# A minibinder against a bacterial AAA family ATPase

Target, a bacterial AAA family ATPase: MATEQTPEPANIVLRRFFETSESARKAASHLKAPAEVGVRFTDVAGEYRFTLVDGKPRFLDGKAIDPDFELTMAPGAVNAIASKPDADVGDLGILFFQHIIAQDPQSKIGVKLHSGLLKLTKRGWFGVMMSGGAKVIGWMAAKGLKGPSAIAHALGRLRKG

Starting binder, 63 residues: MMSKEEKFAKKAAKKIVKLIKKHEKDGKFDEVYDYYADLAEFFSKNPKAKEFFLEYLDEFINE

The two are predicted to dock like this:
């Protein structure tokens, strides 16, 4: 009989993923201070943040002060992302968006976007997104997010929360 | 003398900054998205140009 371990808390799983995924760390290396993401989990209490410490991206306990966006991550989303430590940035980006649009509350990533495009660009997010390359754009088109109007509508929904 | 890749990257960074600042004023995303998609395709084939672009982007967006 196979012995199963109790699932690790989502904050531990995500922290390990970031520390071991070379492509995620490389994409995040484009970030400029004071870029910050607030993170919560649906199955783990507390507030977490993704921020820069001495110019290096870190995942830490504690509430973000001026987050560019906030994530609320269900355990299914965290586990799916963490199962792919060797995926390239484009594949991780697609996976991330798949969980943003997911309907299953056990697999969903909730997103609140706070910063405008200028602030996001100054904080290096354009470089992070460019790391995903044409693959992410192709996936979005295949999902019917074609053309500027459809993309603008999707972004508008994220800004409203 | 700048290479063709660097010259393109510099022009691209100036253009995207202009479009982003226009978006700040009018809220329209169309031009930013269309040009971003063109750049993403180009830079997937030209990683050196992408490096130049991101450096120029950082410089120009903070002007």

The site is largely helical and nonpolar. The binder's first helix lies against target Leu117, Leu118, Thr121 and Phe126. Its second reaches target Met129, Met130, Ile137 and Pro148, and its third runs past target Lys122, Phe126 and Gly127. All structures here are modeled, so every binding effect is a prediction rather than a measurement.

## Y36K and A40N

Binder Tyr36 lies against target Phe126, Met129, Met130 and Ile137 and hydrogen-bonds to the Met129 backbone, while binder Ala40 grazes the surface nearby. Per the model, binding falls far below that of the starting design. Lys36 keeps only target Phe126, and Asn40 meets Met130 and Ile137. The lost ring and hydrogen bond probably outweigh the added contacts.

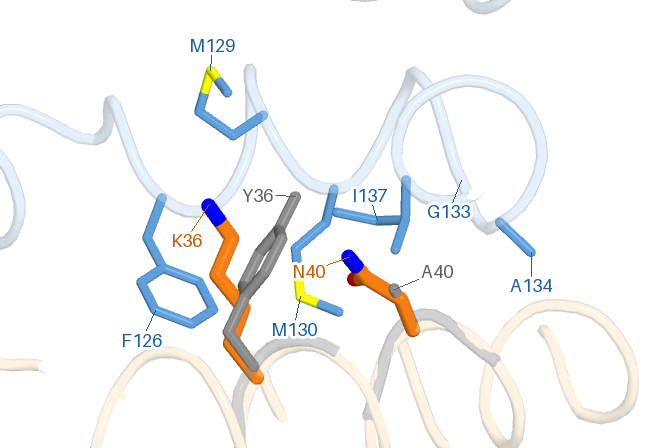
Y36K and A40N near target Phe126, Met129, Met130 and Ile137, with old side chains gray, new ones orange and target residues blue. In every panel, a dashed line is a polar contact in that particular model; the text follows the consensus of the predictions, so the two can differ.

## E5P, D34N, E41Y and E63Q

Binder Asp34 and Glu41 brush target Pro148 and Ala134 respectively; the other two positions make no lasting contact. These substitutions are predicted to enhance affinity, and the mutant becomes the current lead. Of the new residues, only Tyr41 engages the target, at Ala134 and Ile137. A ring plausibly suits that nonpolar patch better than a carboxylate, though its effect is not isolated.

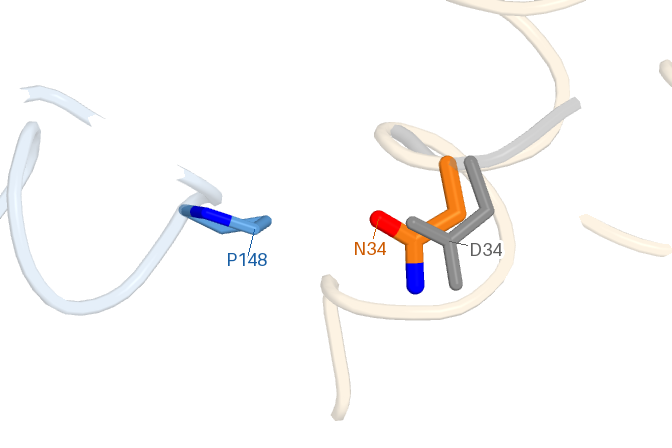
D34N beside target Pro148.

## I20M, L54M, L57E and N62S

Binder Ile20, Leu54 and Leu57 together cover target Leu117, Leu118, Thr121, Phe126 and Gly127, while Asn62 skims target Lys122. In the model, this mutant falls well short of the current lead. No reliable bound arrangement emerges. Burying a glutamate beside target Phe126 is one possible cause.

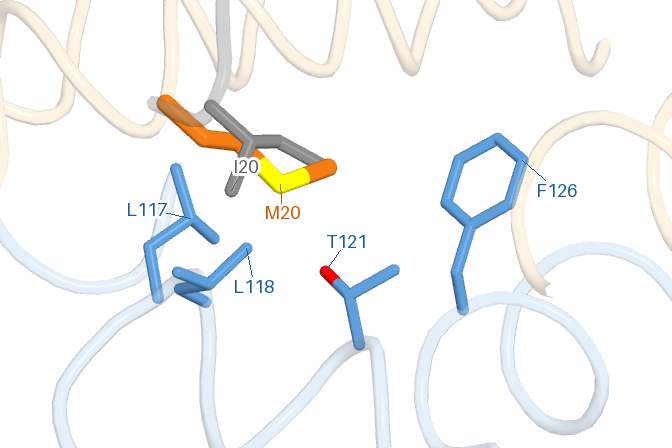
I20M among target Leu117, Leu118, Thr121 and Phe126.

## F29Y, Y36N and L54I

Binder Phe29 meets target Leu117, Tyr36 fills the patch around target Met129, and Leu54 covers target Gly127. The target is expected to find this mutant a much looser partner. Tyr29 keeps its contact, but Asn36 retains only target Phe126 and Ile54 pulls back. Asparagine is probably too short to replace the tyrosine's packing and hydrogen bond.

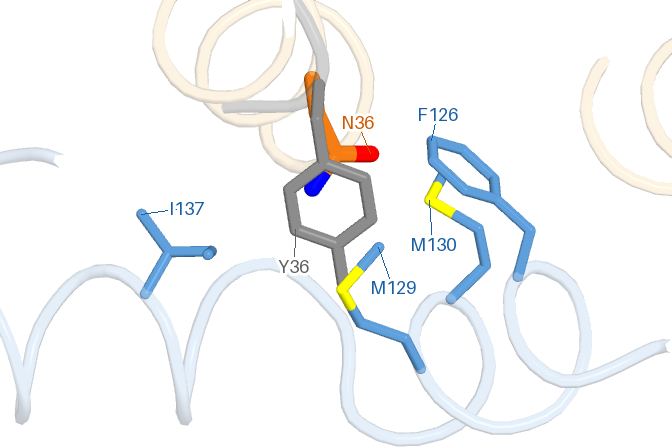
Y36N near target Phe126, Met129, Met130 and Ile137.

## H23Y, E24D, Y41E and I61V

Binder His23 touches target Leu117, Glu24 hydrogen-bonds to the target Leu118 backbone, Tyr41 covers target Ala134 and Ile137, and Ile61 spans target Leu118, Thr121 and Lys122. The change hurts predicted binding. Tyr23 holds its contact, but Asp24 loses the hydrogen bond, Glu41 loses target Ile137 and Val61 loses target Leu118. Shorter reach at several positions may add up.

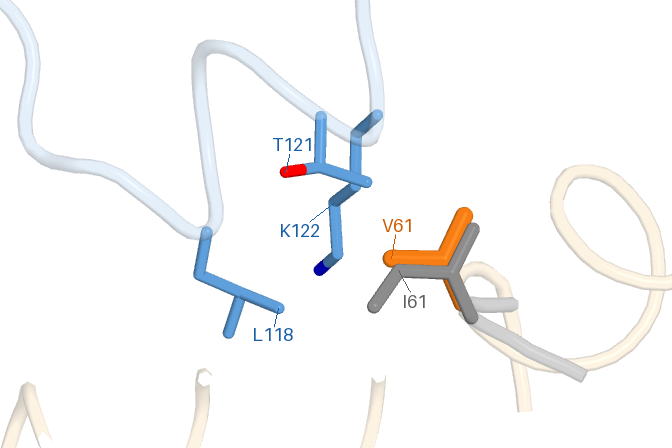
I61V beside target Leu118, Thr121 and Lys122.

## E24F and K50W

Binder Glu24 bonds to the target Leu118 backbone, and Lys50 rests on target Met130. Compared with the current lead, this mutant shows a large loss of computed affinity. Its placement is uncertain, so contacts offer no explanation. Phenylalanine cannot form a side-chain hydrogen bond, and either ring might crowd the interface.

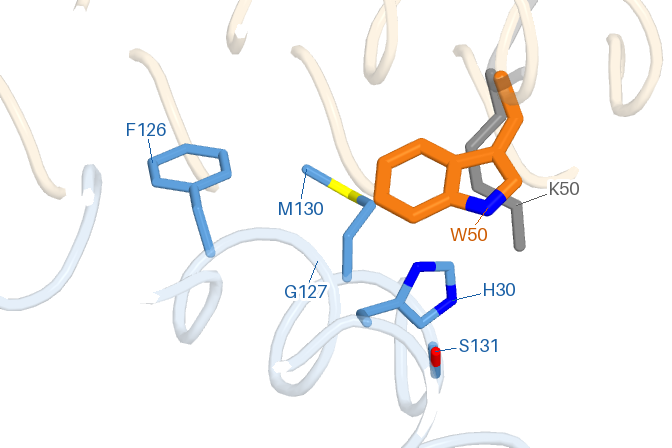
K50W, laid onto the earlier design's pose, near target Phe126, Gly127, Met130 and Ser131.

## I20L, Y33L, L54Y and I61E

Binder Ile20 and Ile61 share target Leu118 and Thr121, Leu54 covers target Gly127, and Tyr33 meets target Ile137, Gly147, Pro148 and Ile151. Modeled binding drops steeply from the current lead. The complex is too uncertain to interpret, although a charge at binder position 61 could sit poorly against the target's leucine.

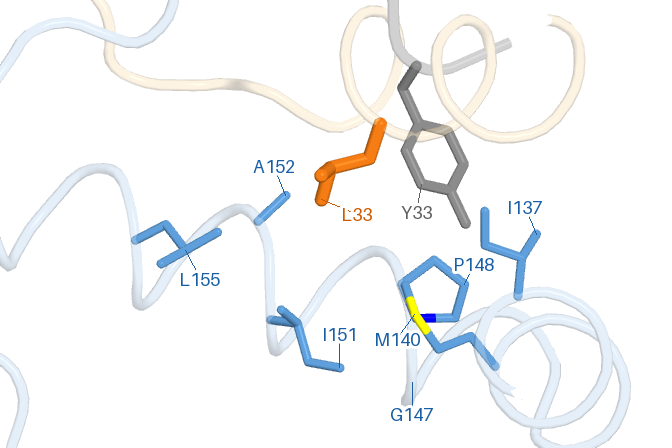
Y33L near target Ile137, Gly147, Pro148 and Ile151.

## I16A and Y41A

Binder Ile16 contacts target Phe126, and Tyr41 lies over target Ala134 and Ile137. The prediction classes this pair as affinity-reducing. Ala16 has no stable contact, and Ala41 only brushes target Ala134. Both truncations remove nonpolar packing, and either could account for the decline.

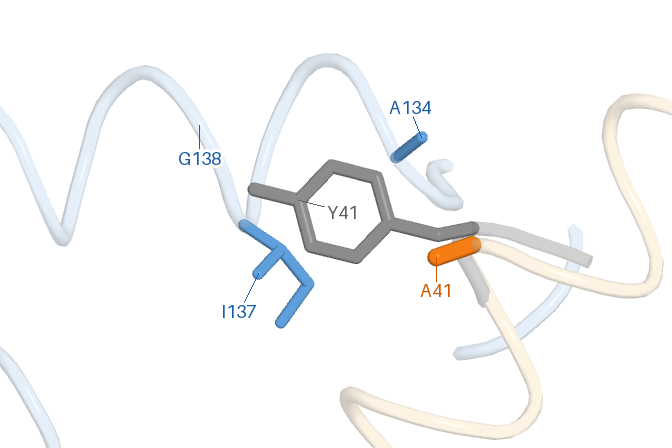
Y41A beside target Ala134, Ile137 and Gly138.

## Y33R, A37L, Y41F and L57I

Binder Tyr33, Ala37 and Tyr41 surround target Ile137, while Leu57 sits on target Thr121 and Phe126. This mutant is predicted to be a far looser partner. Arg33, Leu37 and Ile57 make only glancing contacts, and Phe41 keeps just target Ala134. Side-chain shape seems to matter here along with hydrophobicity.

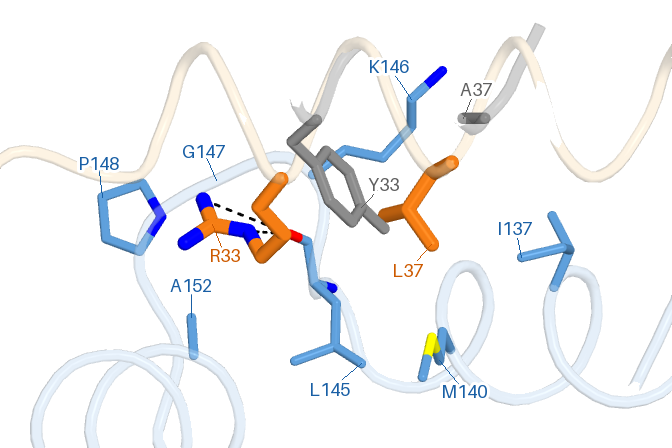
Y33R and A37L near target Ile137, Pro148 and Ala152.

## F29Y, D30Q, A37G and L57N

Binder Phe29, Asp30 and Ala37 touch target Leu117, Pro148 and Ile137 respectively, and Leu57 bridges target Thr121 and Phe126. These substitutions badly hurt modeled binding. Tyr29 adds a hydrogen bond to the target Leu117 backbone and Gln30 keeps its contact, but Gly37 and Asn57 nearly disengage. Lost packing probably dominates, and glycine may also loosen the helix.

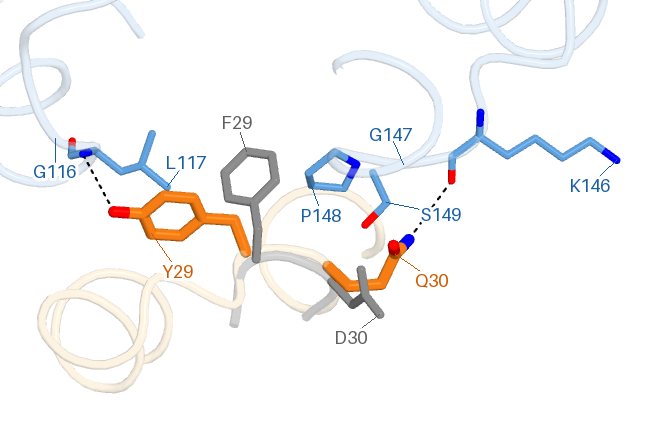
F29Y and D30Q near target Leu117 and Pro148.

## F29V, A40M, Y41L and K50I

Binder Phe29, Ala40 and Lys50 meet target Leu117, Gly133 and Met130 respectively, and Tyr41 covers target Ala134 and Ile137. Against the current lead, the mutant shows a large predicted loss of affinity. Met40 reaches target Met130 and Ile137, but Leu41 gives up target Ala134 and Ile50 loses contact. Binder Tyr33 also changes partners, suggesting that the second helix has shifted.

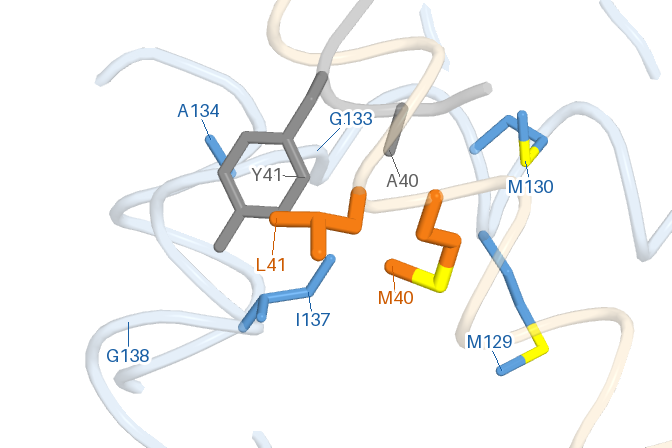
A40M and Y41L near target Met130, Gly133, Ala134 and Ile137.

## E24V, L39V, F53M and I61Q

Binder Glu24 and Ile61 both engage target Leu118, Phe53 meets target Phe126, and Leu39 skims target Met130. Per the model, binding moves sharply downward. The mutant finds no dependable docking position. Losing an aromatic contact while making position 61 polar may contribute.

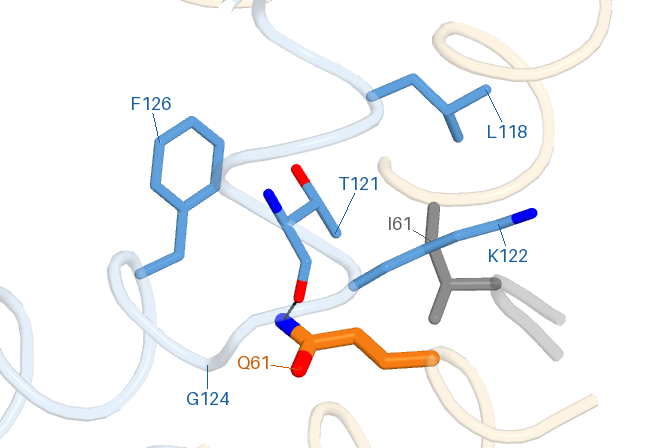
I61Q near target Leu118, Thr121 and Lys122.

## H23E, A37V and D58N

Binder His23, Ala37 and Asp58 contact target Leu117, Ile137 and Lys32 respectively. The set is computed to be affinity-enhancing, and this mutant becomes the current lead. Glu23 and Val37 keep their partners while Asn58 eases away. Binder Phe29 gains target Ile151, and binder Glu24 loses its hydrogen bond, which therefore looks dispensable. Valine may fit snugly against target Ile137, but the contacts do not single out a cause.

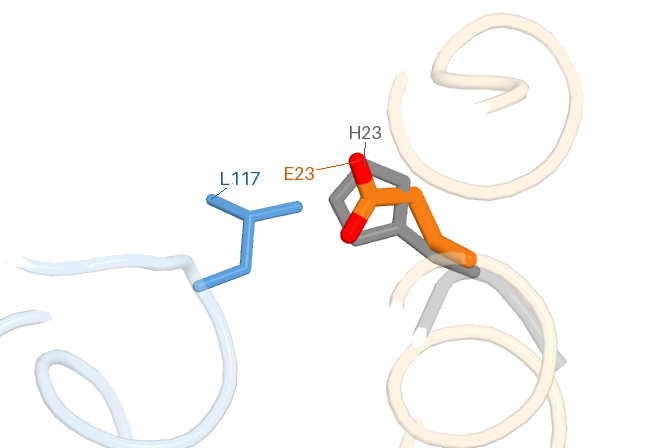
H23E beside target Leu117.

## I16W, N34Y and Y36I

Binder Ile16 and Tyr36 share target Phe126, with Tyr36 also bonded to the target Met129 backbone; Asn34 now touches target Pro148. The modeled mutant underperforms the current lead by a wide margin. Trp16 gains a hydrogen bond to target Thr121 and Tyr34 keeps its contact, but Ile36 merely rests on target Met129. Losing the tyrosine's broad coverage is a likely cost.

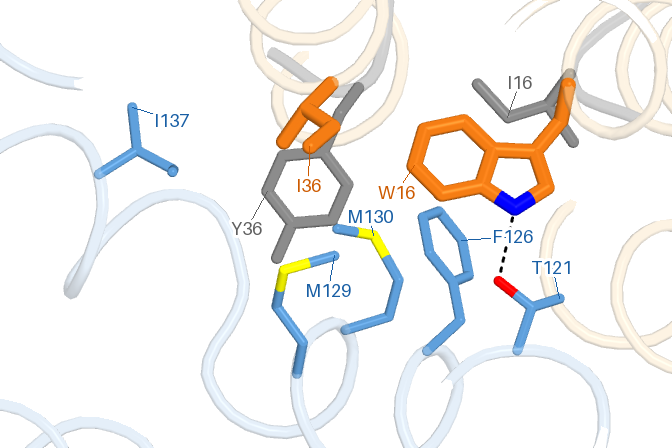
Y36I and I16W near target Thr121, Phe126, Met129 and Met130.

## E23H, Y36F and L57F

Binder Glu23 touches target Leu117, while binder Tyr36 and Leu57 both adjoin target Phe126. The target is expected to hold this mutant far more loosely. No trustworthy complex results. Phe36 lacks the hydroxyl for the backbone hydrogen bond, and Phe57 may be too bulky, but these effects cannot be separated.

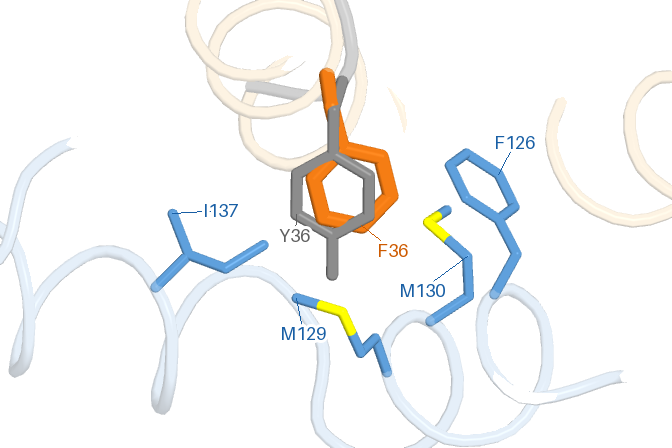
Y36F near target Phe126, Met129, Met130 and Ile137.

## F29L and V37M

Binder Phe29 spans target Leu117, Ile151, Ala152 and Leu155, and Val37 sits on target Ile137. This pair weakens predicted binding. Leu29 no longer reaches target Ile151, while Met37 keeps its partner. The leucine may underfill its space, or the longer methionine may disturb nearby packing.

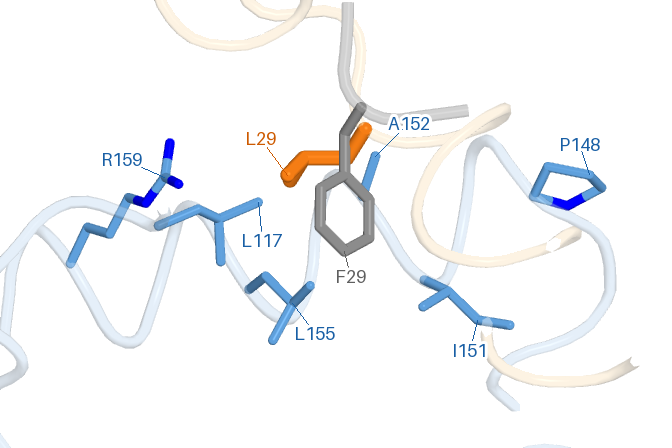
F29L among target Leu117, Ile151, Ala152 and Leu155.

## F53W and N62S

Binder Phe53 lies against target Phe126, and Asn62 grazes target Lys122. Relative to the current lead, the mutant shows a large loss of computed affinity. Trp53 adds target Met130, but binder Leu54 leaves target Gly127 and Ser62 makes no stable contact. The larger ring may wedge the third helix out of position.

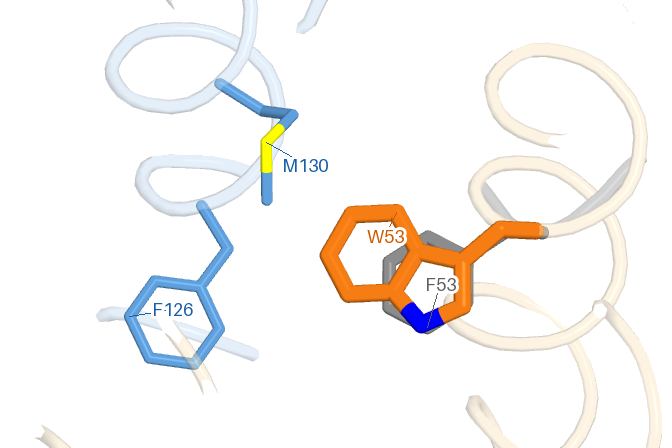
F53W beside target Phe126 and Met130.

## K28A and D30E

Binder Lys28 sits in a loop without steady target contact, and Asp30 touches target Pro148. Modeled binding moves upward, and both substitutions are kept. Ala28 stays clear, Glu30 still meets target Pro148, and binder Asn34 loses that contact. The contacts do not explain the gain; glutamate's greater helix propensity is one possibility.

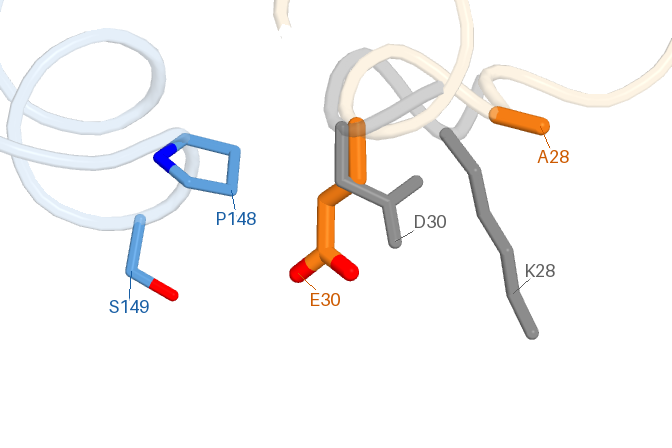
D30E and K28A with target Pro148 and Ser149.

## The final design and what the target favors

The best design carries E5P, H23E, K28A, D30E, D34N, A37V, E41Y, D58N and E63Q, and is predicted to bind far better than the start.

Final sequence: MMSKPEKFAKKAAKKIVKLIKKEEKDGAFEEVYNYYVDLAYFFSKNPKAKEFFLEYLNEFINQ

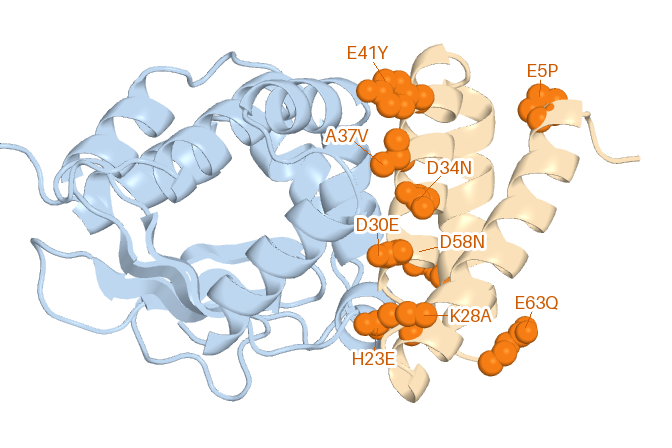
The final complex, with the target pale blue, the binder pale orange and side chains that differ from the start as orange spheres.

The predictions favor a closely fitted, mostly nonpolar face, although every mutant combines substitutions, so single-position preferences are inferences. On the binder's second helix they favor Tyr36, which packs across target Phe126, Met129, Met130 and Ile137 and bonds to the Met129 backbone. Every mutant replacing it fares far worse. Nearby, target Ile137 suits a compact Val37 and a tyrosine at 41, while aromatic Phe29 and Tyr33 cover the target stretch from Pro148 to Leu155.

On the binder's other helices, the predictions favor aliphatic Ile16, Ile20, Leu54, Leu57 and Ile61, with Phe53, against the target surface from Leu117 to Gly127. Glutamate is accommodated at binder positions 23, 24 and 30. The models argue against shortening the main packing residues, placing polar groups at 57 or 61, and introducing tryptophan at 16, 50 or 53. An added hydrogen bond does not appear to repay lost packing.